Q: One methionine in a target loop gathers more of this binder's side chains than any other target residue. The target is the YqaJ viral recombinase domain-containing protein from Ruminococcus callidus, and the binder is a 90-residue minibinder.
Target sequence: MIAEYLGWDVVPGSGARDFHPGDIRSDCHLGECKTHTKTVNDIKFYSRVWNKIQHEAESEMRCPILFADNGTQKIENTWCMLPKRCVNILTLECVHNPDIKCNKSGIVIKHKYMKDTLHYSYAIIVSDFPDVSYPVMIVSLPTFKGILDGDL
Starting binder: MTDEEKMEKVAKKLAKRLVKRARKAGRKVNVTMYLVVGDKVFLAKATVDEEGNAEVKSVKKLDDEEKVEFLKLKGSGKVPIFYVPESVLN

Folding the sequences together gives this model.
Amino acid sequence: MIAEYLGWDVVPGSGARDFHPGDIRSDCHLGECKTHTKTVNDIKFYSRVWNKIQHEAESEMRCPILFADNGTQKIENTWCMLPKRCVNILTLECVHNPDIKCNKSGIVIKHKYMKDTLHYSYAIIVSDFPDVSYPVMIVSLPTFKGILDGDL
Amino acid sequence: MTDEEKMEKVAKKLAKRLVKRARKAGRKVNVTMYLVVGDKVFLAKATVDEEGNAEVKSVKKLDDEEKVEFLKLKGSGKVPIFYVPESVLN
Repeated sequence: MIAEYLGWDVVPGSGARDFHPGDIRSDCHLGECKTHTKTVNDIKFYSRVWNKIQHEAESEMRCPILFADNGTQKIENTWCMLPKRCVNILTLECVHNPDIKCNKSGIVIKHKYMKDTLHYSYAIIVSDFPDVSYPVMIVSLPTFKGILDGDL
Repeated sequence: MTDEEKMEKVAKKLAKRLVKRARKAGRKVNVTMYLVVGDKVFLAKATVDEEGNAEVKSVKKLDDEEKVEFLKLKGSGKVPIFYVPESVLN
């Protein structure tokens, strides 16, 4: 679903070797997908998951990206987190002072807040994500696609 | 070994990764890529053929003005941007 929407490759499950981590990848990105089969009210970006995909992506000279959905398996309910430095934000409407908090485990955000806040071309910037020295950015999956396609 | 020479080796490896572009075109293609290493950005130009053979044509470290223009561009999705560990330049 996500890989097909982006035109990326699926990393085979039988390739669970240290040298080919992540769920999906392109030439320039390595993605981990945290999706659900049942509807949930919260979107979660865990620090442990991020640090794993960040390390794996660095070893392949790829940008790390973490996808999370609310369990509906719908593109419009899928959200992305990636390093701010990996995107040009000049065409994005950045939400400053978002109503979210980071703790040592990462970020947990209500899905309704995400829907109400992260319209197309909107981004949340998080400067205090745990265990990283750089800001990360959260966008909707359609916004990320727009960035990739050069529409934004 | 200069930074550009180190990045030439990286660029060759990354150009081989772009072999799908040559296969879709049915011929050898020119590829352009950005290589980001910490606060440094390099512009690399190479060729890759349908067999995955790559040749690096040039590697240029961007100056501050060129880096500002790079950051203003969205990377368009048409020009790949690769993030290279700083240790490559040690």
What surrounds that methionine?

A: It is the target's M61. The binder's V10, K13 and L14, all on helix 1, pack against it, as do V84 and P85 near the chain's end. Further along helix 1, R17 hydrogen-bonds through its side chain to the backbone of target D27 and E60, though it also sits near R62, a like charge. L18 rests on D27, and K20 forms a salt bridge with D9. On strand 4, F82 meets C28, while Y83 meets C63 and C86. The loop after helix 2 lies by target N88.

Q: How far can these contacts be trusted?

A: They are computed, not measured: a structure prediction model supplies the poses, and each effect comes from comparing its interface scores. Real binding is unknown.

Q: The first candidate swaps L to E at position 71, at the end of helix 2, and K to L at position 74, in the loop after it. L71 makes a backbone hydrogen bond to target N88. K74 lies against N88, T91 and L152, and its side chain bonds to the backbone of L152. Claim: this variant is a better binder than the template. Agree or disagree?

A: Agree; it is predicted to bind better, and both swaps carry forward. L74 now packs on target V87 and N88 and pairs backbone to backbone with N88, while E71 makes only slight contact with N88. Leucine probably suits V87 because both are greasy, but the two swaps aren't separated.

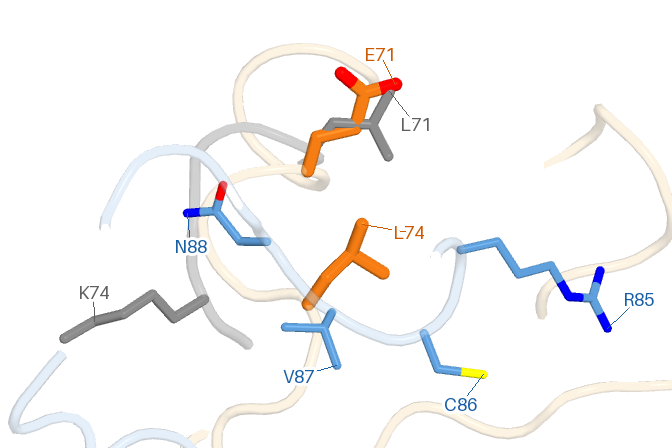
L to E at position 71 and K to L at position 74, with the old binder laid onto the new pose: old side chains gray, new ones orange, target residues R85, C86, V87 and N88 blue. The close-ups each come from a single predicted structure, whose polar contacts are dashed; only those that persist from model to model count as bonds in the text.

Q: Next, V to P at position 19 in helix 1, with G to A at position 52 in strand 3. Neither old residue has a steady target contact. How does the pair change affinity for the target?

A: It probably leaves it about the same, so the template stays. Neither new residue reaches the target. R17 loses its packing on target R62, with no clear predicted cost.

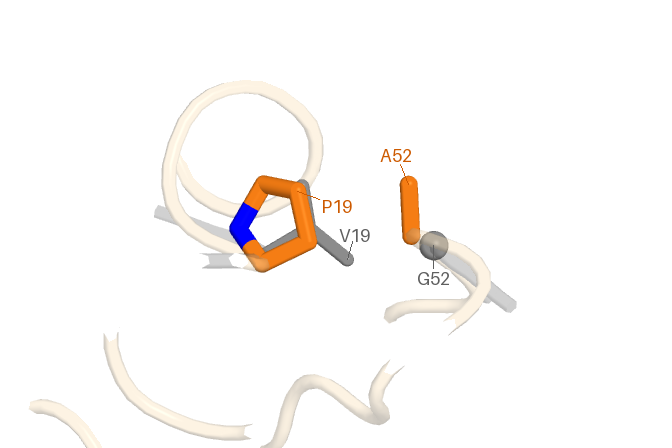
V to P at position 19 and G to A at position 52, with no target residue close enough to draw.

Q: Now K to E at position 12, on helix 1 and away from the target, plus G to S at position 75. G75 is in the loop and pairs backbone to backbone with target C86. Hypothetically, would this make the binder worse or better?

A: Much worse, by prediction, and the template is kept. S75 only grazes N88, I147, G150 and L152, and the pairing with C86 is gone. So are the backbone pairings of L74 with N88 and G77 with L148. Serine's added bulk may disturb the loop, though K12E can't be cleared of blame.

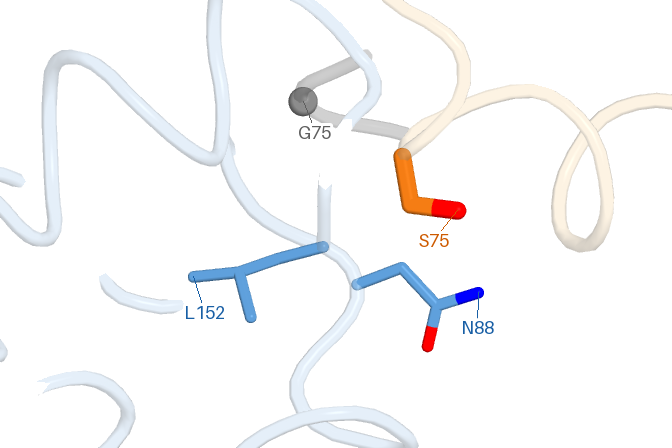
G to S at position 75, with the old binder laid onto the new pose, beside target N88 and L152.

Q: The next candidate has L to I at position 18, where leucine packs on target D27, and K to R at position 72 on helix 2, where the backbone bonds to N88. Should I prioritize it when choosing which binders to make?

A: No, deprioritize it; predicted binding falls sharply, and the template stands. R72 keeps its backbone bond, but I18 has only a faint contact with D27. R21 gains a salt bridge with D9 and packing on S26 and D27. The loop, however, loses its pairings with C86 and L148, which may outweigh those gains.

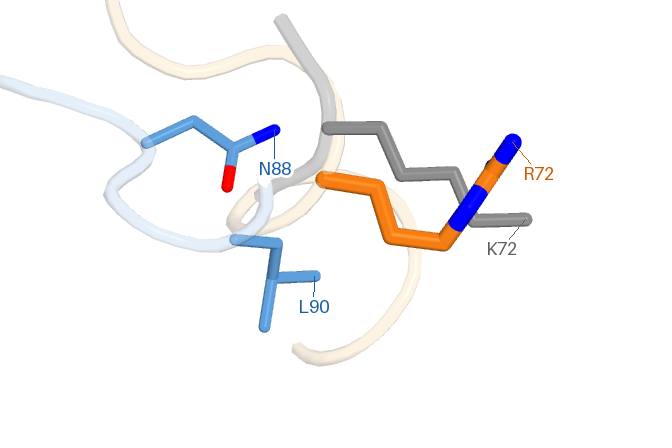
K to R at position 72, with target N88 and L90.

Q: Consider V to I at position 36, in strand 1 and off the interface, with L to F at position 74, where leucine packs on V87 and N88 and pairs with N88's backbone. Claim: this variant is a better binder than the template. Agree or disagree?

A: Disagree; it is predicted to bind worse, so neither swap is kept. F74 touches R85, V87 and N88 and still bonds to N88 through its backbone. S76 gains a backbone pairing with G150, but G75 and G77 lose theirs with C86 and L148. The larger aromatic ring may crowd the loop.

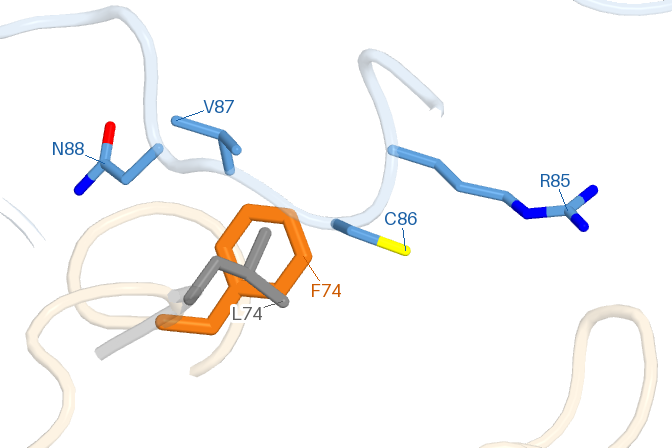
L to F at position 74, with target R85, C86, V87 and N88.

Q: What about R to F at position 21 on helix 1, with E to M at position 71? R21 lies loosely by target D27, and E71 has a slight contact with N88. How does this change affinity?

A: It probably lowers it a great deal, and the template is unchanged. F21 and M71 stay only marginally in contact with the same residues, while K20 picks up a salt bridge with D27. Losing arginine's positive charge beside acidic D27 may hurt, but E71M changes too.

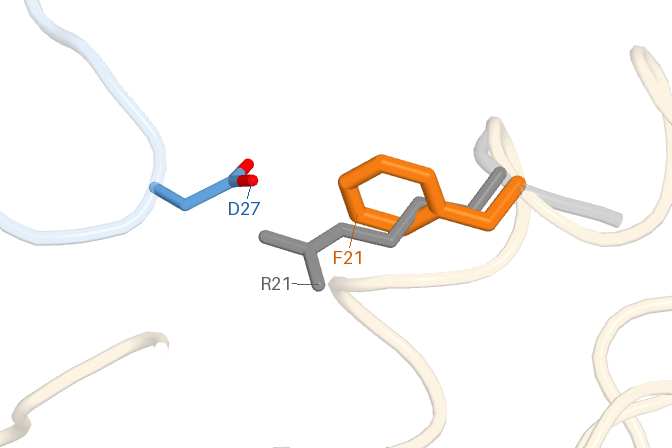
R to F at position 21, with target D27.

Q: Here the swaps are L to A at position 14, where leucine packs on M61, and L to M at position 74, where leucine packs on V87 and N88 and pairs with N88's backbone. Hypothetically, better or worse?

A: Much worse, the model predicts, so the template holds. A14 scarcely reaches M61, and P85 loses its packing there. M74 packs on C86, V87 and N88, but loses the backbone pairing. E71 gains a backbone bond to N88 and Y83 touches R62, yet the pairings of G75 and G77 disappear. Alanine is probably too small to fill leucine's place.

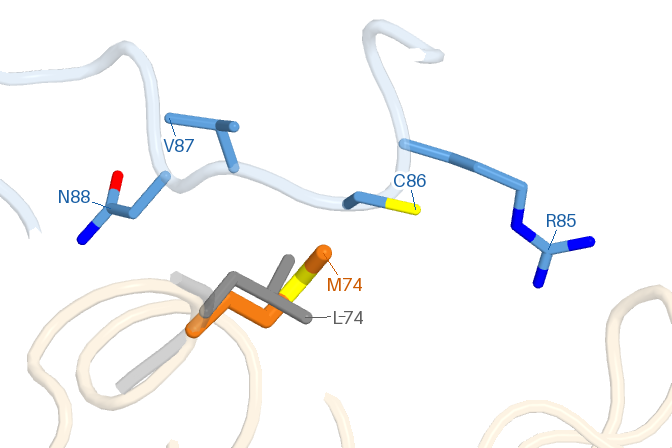
L to M at position 74, with target R85, C86, V87 and N88.

Q: Next come K to R at position 13, where lysine packs on M61, and I to L at position 81 in strand 4, where isoleucine skims C28. Should I prioritize this pair?

A: No, deprioritize it; binding is predicted to fall sharply, and the template remains. R13 has just a weak contact with M61, and L81 sits by C28 much as before. Y83 even gains a side-chain bond to the backbone of R85. The contacts don't explain so large a drop.

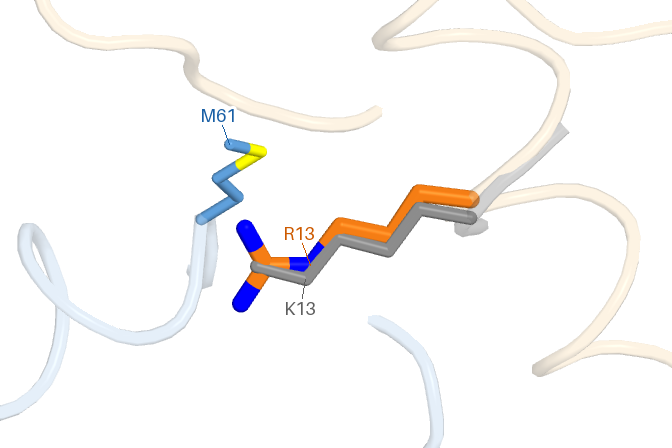
K to R at position 13, with target M61.

Q: Now K to D at position 12 on helix 1, and V to T at position 79 in the loop before strand 4. Neither old residue touches the target steadily. Claim: this variant is a better binder than the template. Agree or disagree?

A: Agree; it is predicted to bind better, and both swaps join the template. D12 and T79 make no steady target contact either, so the contacts offer no reason, and the credit can't be divided.

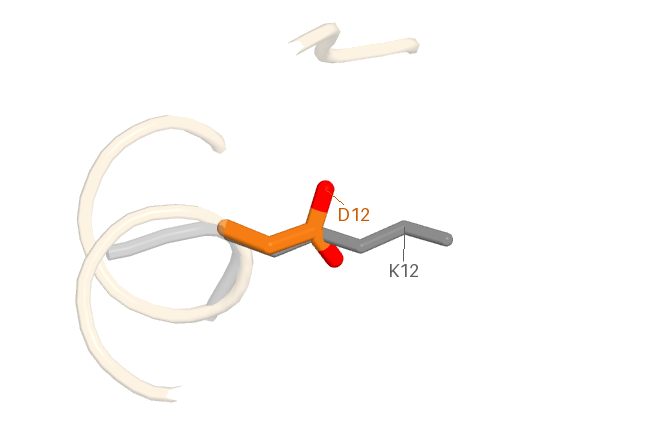
K to D at position 12, with no target residue close enough to draw.

Q: Building on that, A to K at position 25 in helix 1 and L to E at position 43 in strand 2. Both old residues are clear of the target. How does this change affinity?

A: It probably raises it, and both swaps are carried forward. K25 and E43 also stay clear of the target. Any benefit must be indirect, and the contacts don't show what it is.

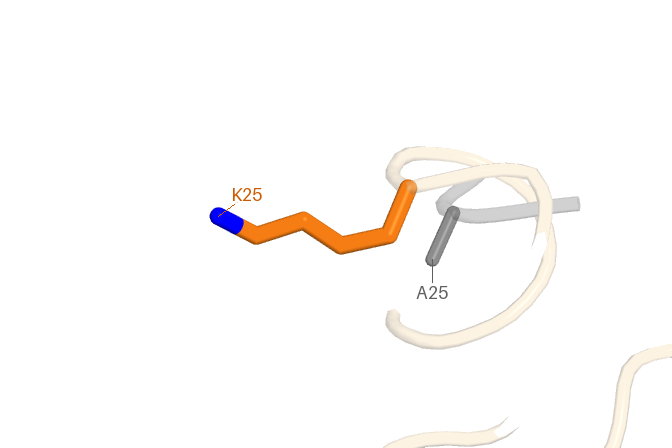
A to K at position 25, with no target residue close enough to draw.

Q: Back at the interface, L to M at position 14, where leucine packs on M61, and R to I at position 21, where arginine now forms a salt bridge with D27. Hypothetically, would this make the binder worse or better?

A: Worse, by prediction, so the template stays put. M14 still packs on M61, but I21 has no steady contact, and L74 loses its packing on C86. Isoleucine has no charge to pair with D27, which is a likely part of the cost.

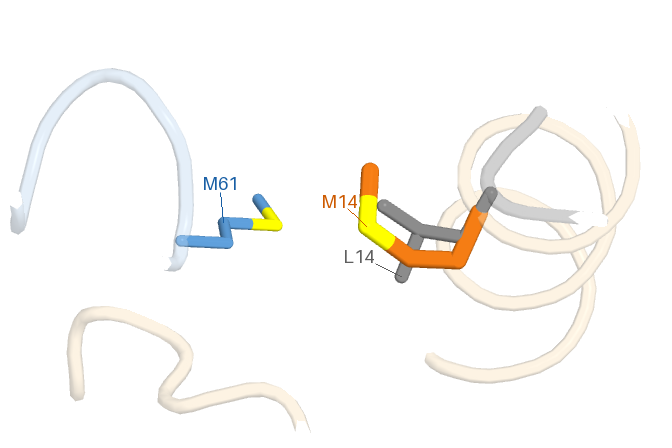
L to M at position 14, with target M61.

Q: Another candidate swaps E to K at position 71, where glutamate grazes N88, and L to M at position 74, where leucine packs on C86, V87 and N88 and pairs with N88's backbone. Should I prioritize it?

A: No, deprioritize it; predicted binding falls steeply, and the template is retained. M74 keeps every one of those contacts and adds R85, while K71 still only grazes N88. The contacts don't account for the loss.

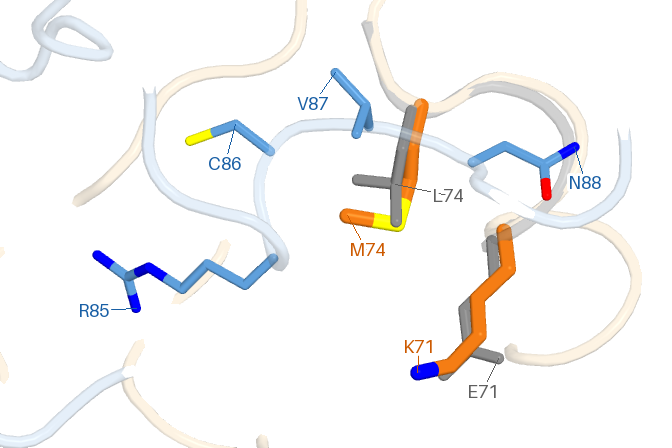
E to K at position 71 and L to M at position 74, with target R85, C86, V87 and N88.

Q: Take L to N at position 18, where leucine packs on D27, and G to F at position 75, where glycine pairs with C86's backbone. Claim: this variant is a better binder than the template. Agree or disagree?

A: Disagree; it is predicted to bind far worse, and the template survives. The model can't place this binder reliably, so there are no new contacts to read. Phenylalanine's bulk in place of glycine is a plausible cause, but L18N may share it.

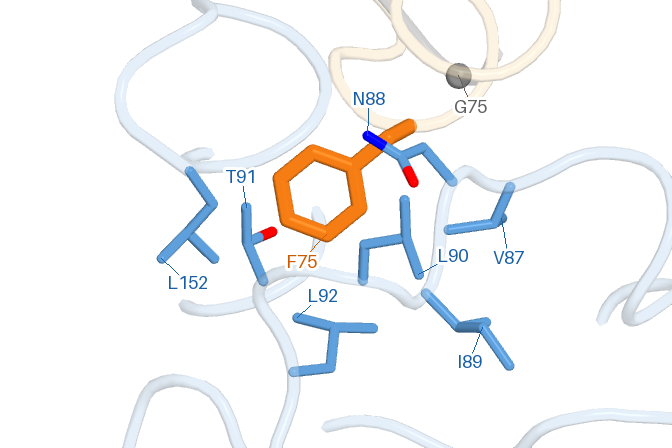
G to F at position 75, with the variant laid onto the earlier design's pose, near target V87, N88, I89, L90, T91, L92 and L152.

Q: Then A to G at position 46, in strand 2 and off the target, with L to V at position 74, where leucine packs on C86, V87 and N88 and pairs with N88's backbone. How does this change affinity?

A: It probably lowers it a lot, so the template stays. V74 keeps the backbone pairing and its packing on C86 and V87, but no longer packs on N88. Y83 gains packing on R85 and loses its backbone pairing with M61, while R17 loses its packing on D27. Valine's shorter side chain may reach too little, though A46G could contribute.

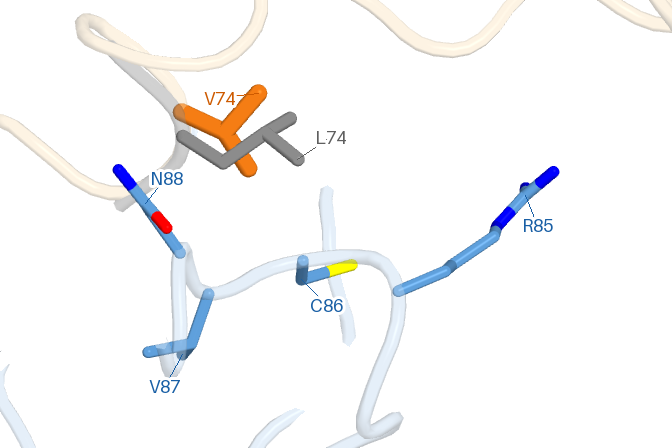
L to V at position 74, with target R85, C86, V87 and N88.

Q: Finally, L to I at position 18, where leucine packs on D27, and G to V at position 77, where glycine pairs with L148's backbone. Hypothetically, better or worse?

A: Much worse, the model predicts, and the template is left as it is. V77 keeps the pairing and adds packing on L148, but I18 meets D27 only weakly, and K78 loses its side-chain bond to the backbone of D149. Valine's extra bulk may shift the loop at K78.

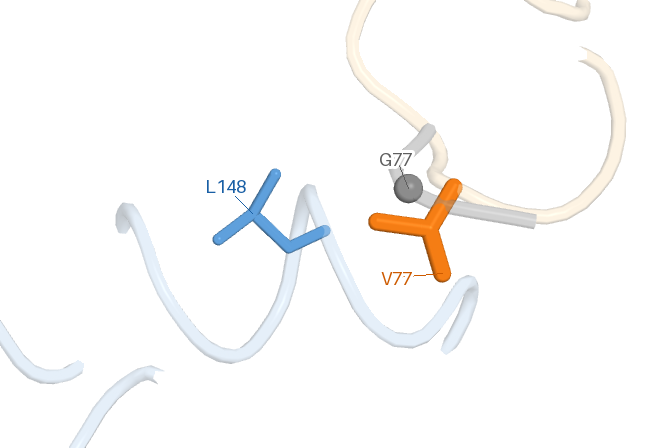
G to V at position 77, with target L148.

Q: Which design comes out best?

A: The template with L71E, K74L, K12D, V79T, A25K and L43E, predicted to bind far better than the starting binder.
Best design: MTDEEKMEKVADKLAKRLVKRARKKGRKVNVTMYLVVGDKVFEAKATVDEEGNAEVKSVKKLDDEEKVEFEKLLGSGKTPIFYVPESVLN

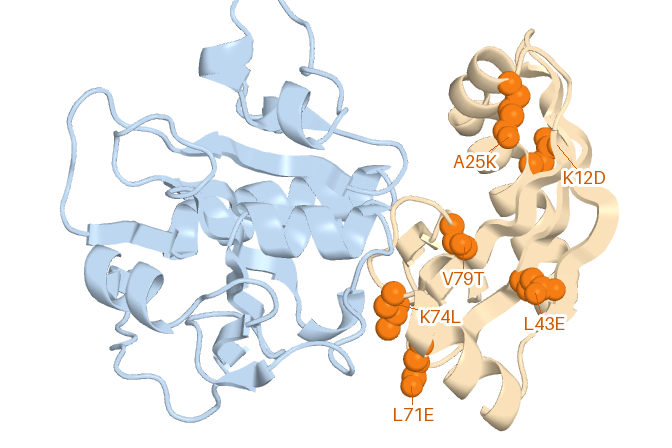
The whole complex, with the target pale blue, the binder pale orange, and side chains that differ from the start shown as orange spheres.

Q: So what does this target want from a binder?

A: The predictions favor a greasy patch around M61, built from V10, L14, V84 and P85. At position 14, alanine and methionine both appear in losing pairs, so leucine is the safer choice. Beside it, the target's acidic D9 and D27 call for positive charge: K20 and R21 supply it, and both uncharged swaps at 21 come with losses. R17 adds side-chain bonds to the backbone of D27 and E60. L18 also looks worth keeping, since isoleucine and asparagine fare badly there.

At the loop, leucine at 74 suits C86, V87 and N88; phenylalanine, methionine and valine all sit in losing candidates. Keep G75 and G77 small, so the backbone can pair with C86 and L148. On strand 4, F82 and Y83 cover the target's cysteines, C28, C63 and C86, but neither is tested by a swap.

Avoid bulk at those glycines and loss of charge at 21. Away from the interface, K12D, V79T, A25K and L43E come with predicted gains that the contacts can't explain. Nearly every lesson here rests on paired swaps, so each one deserves a test on its own.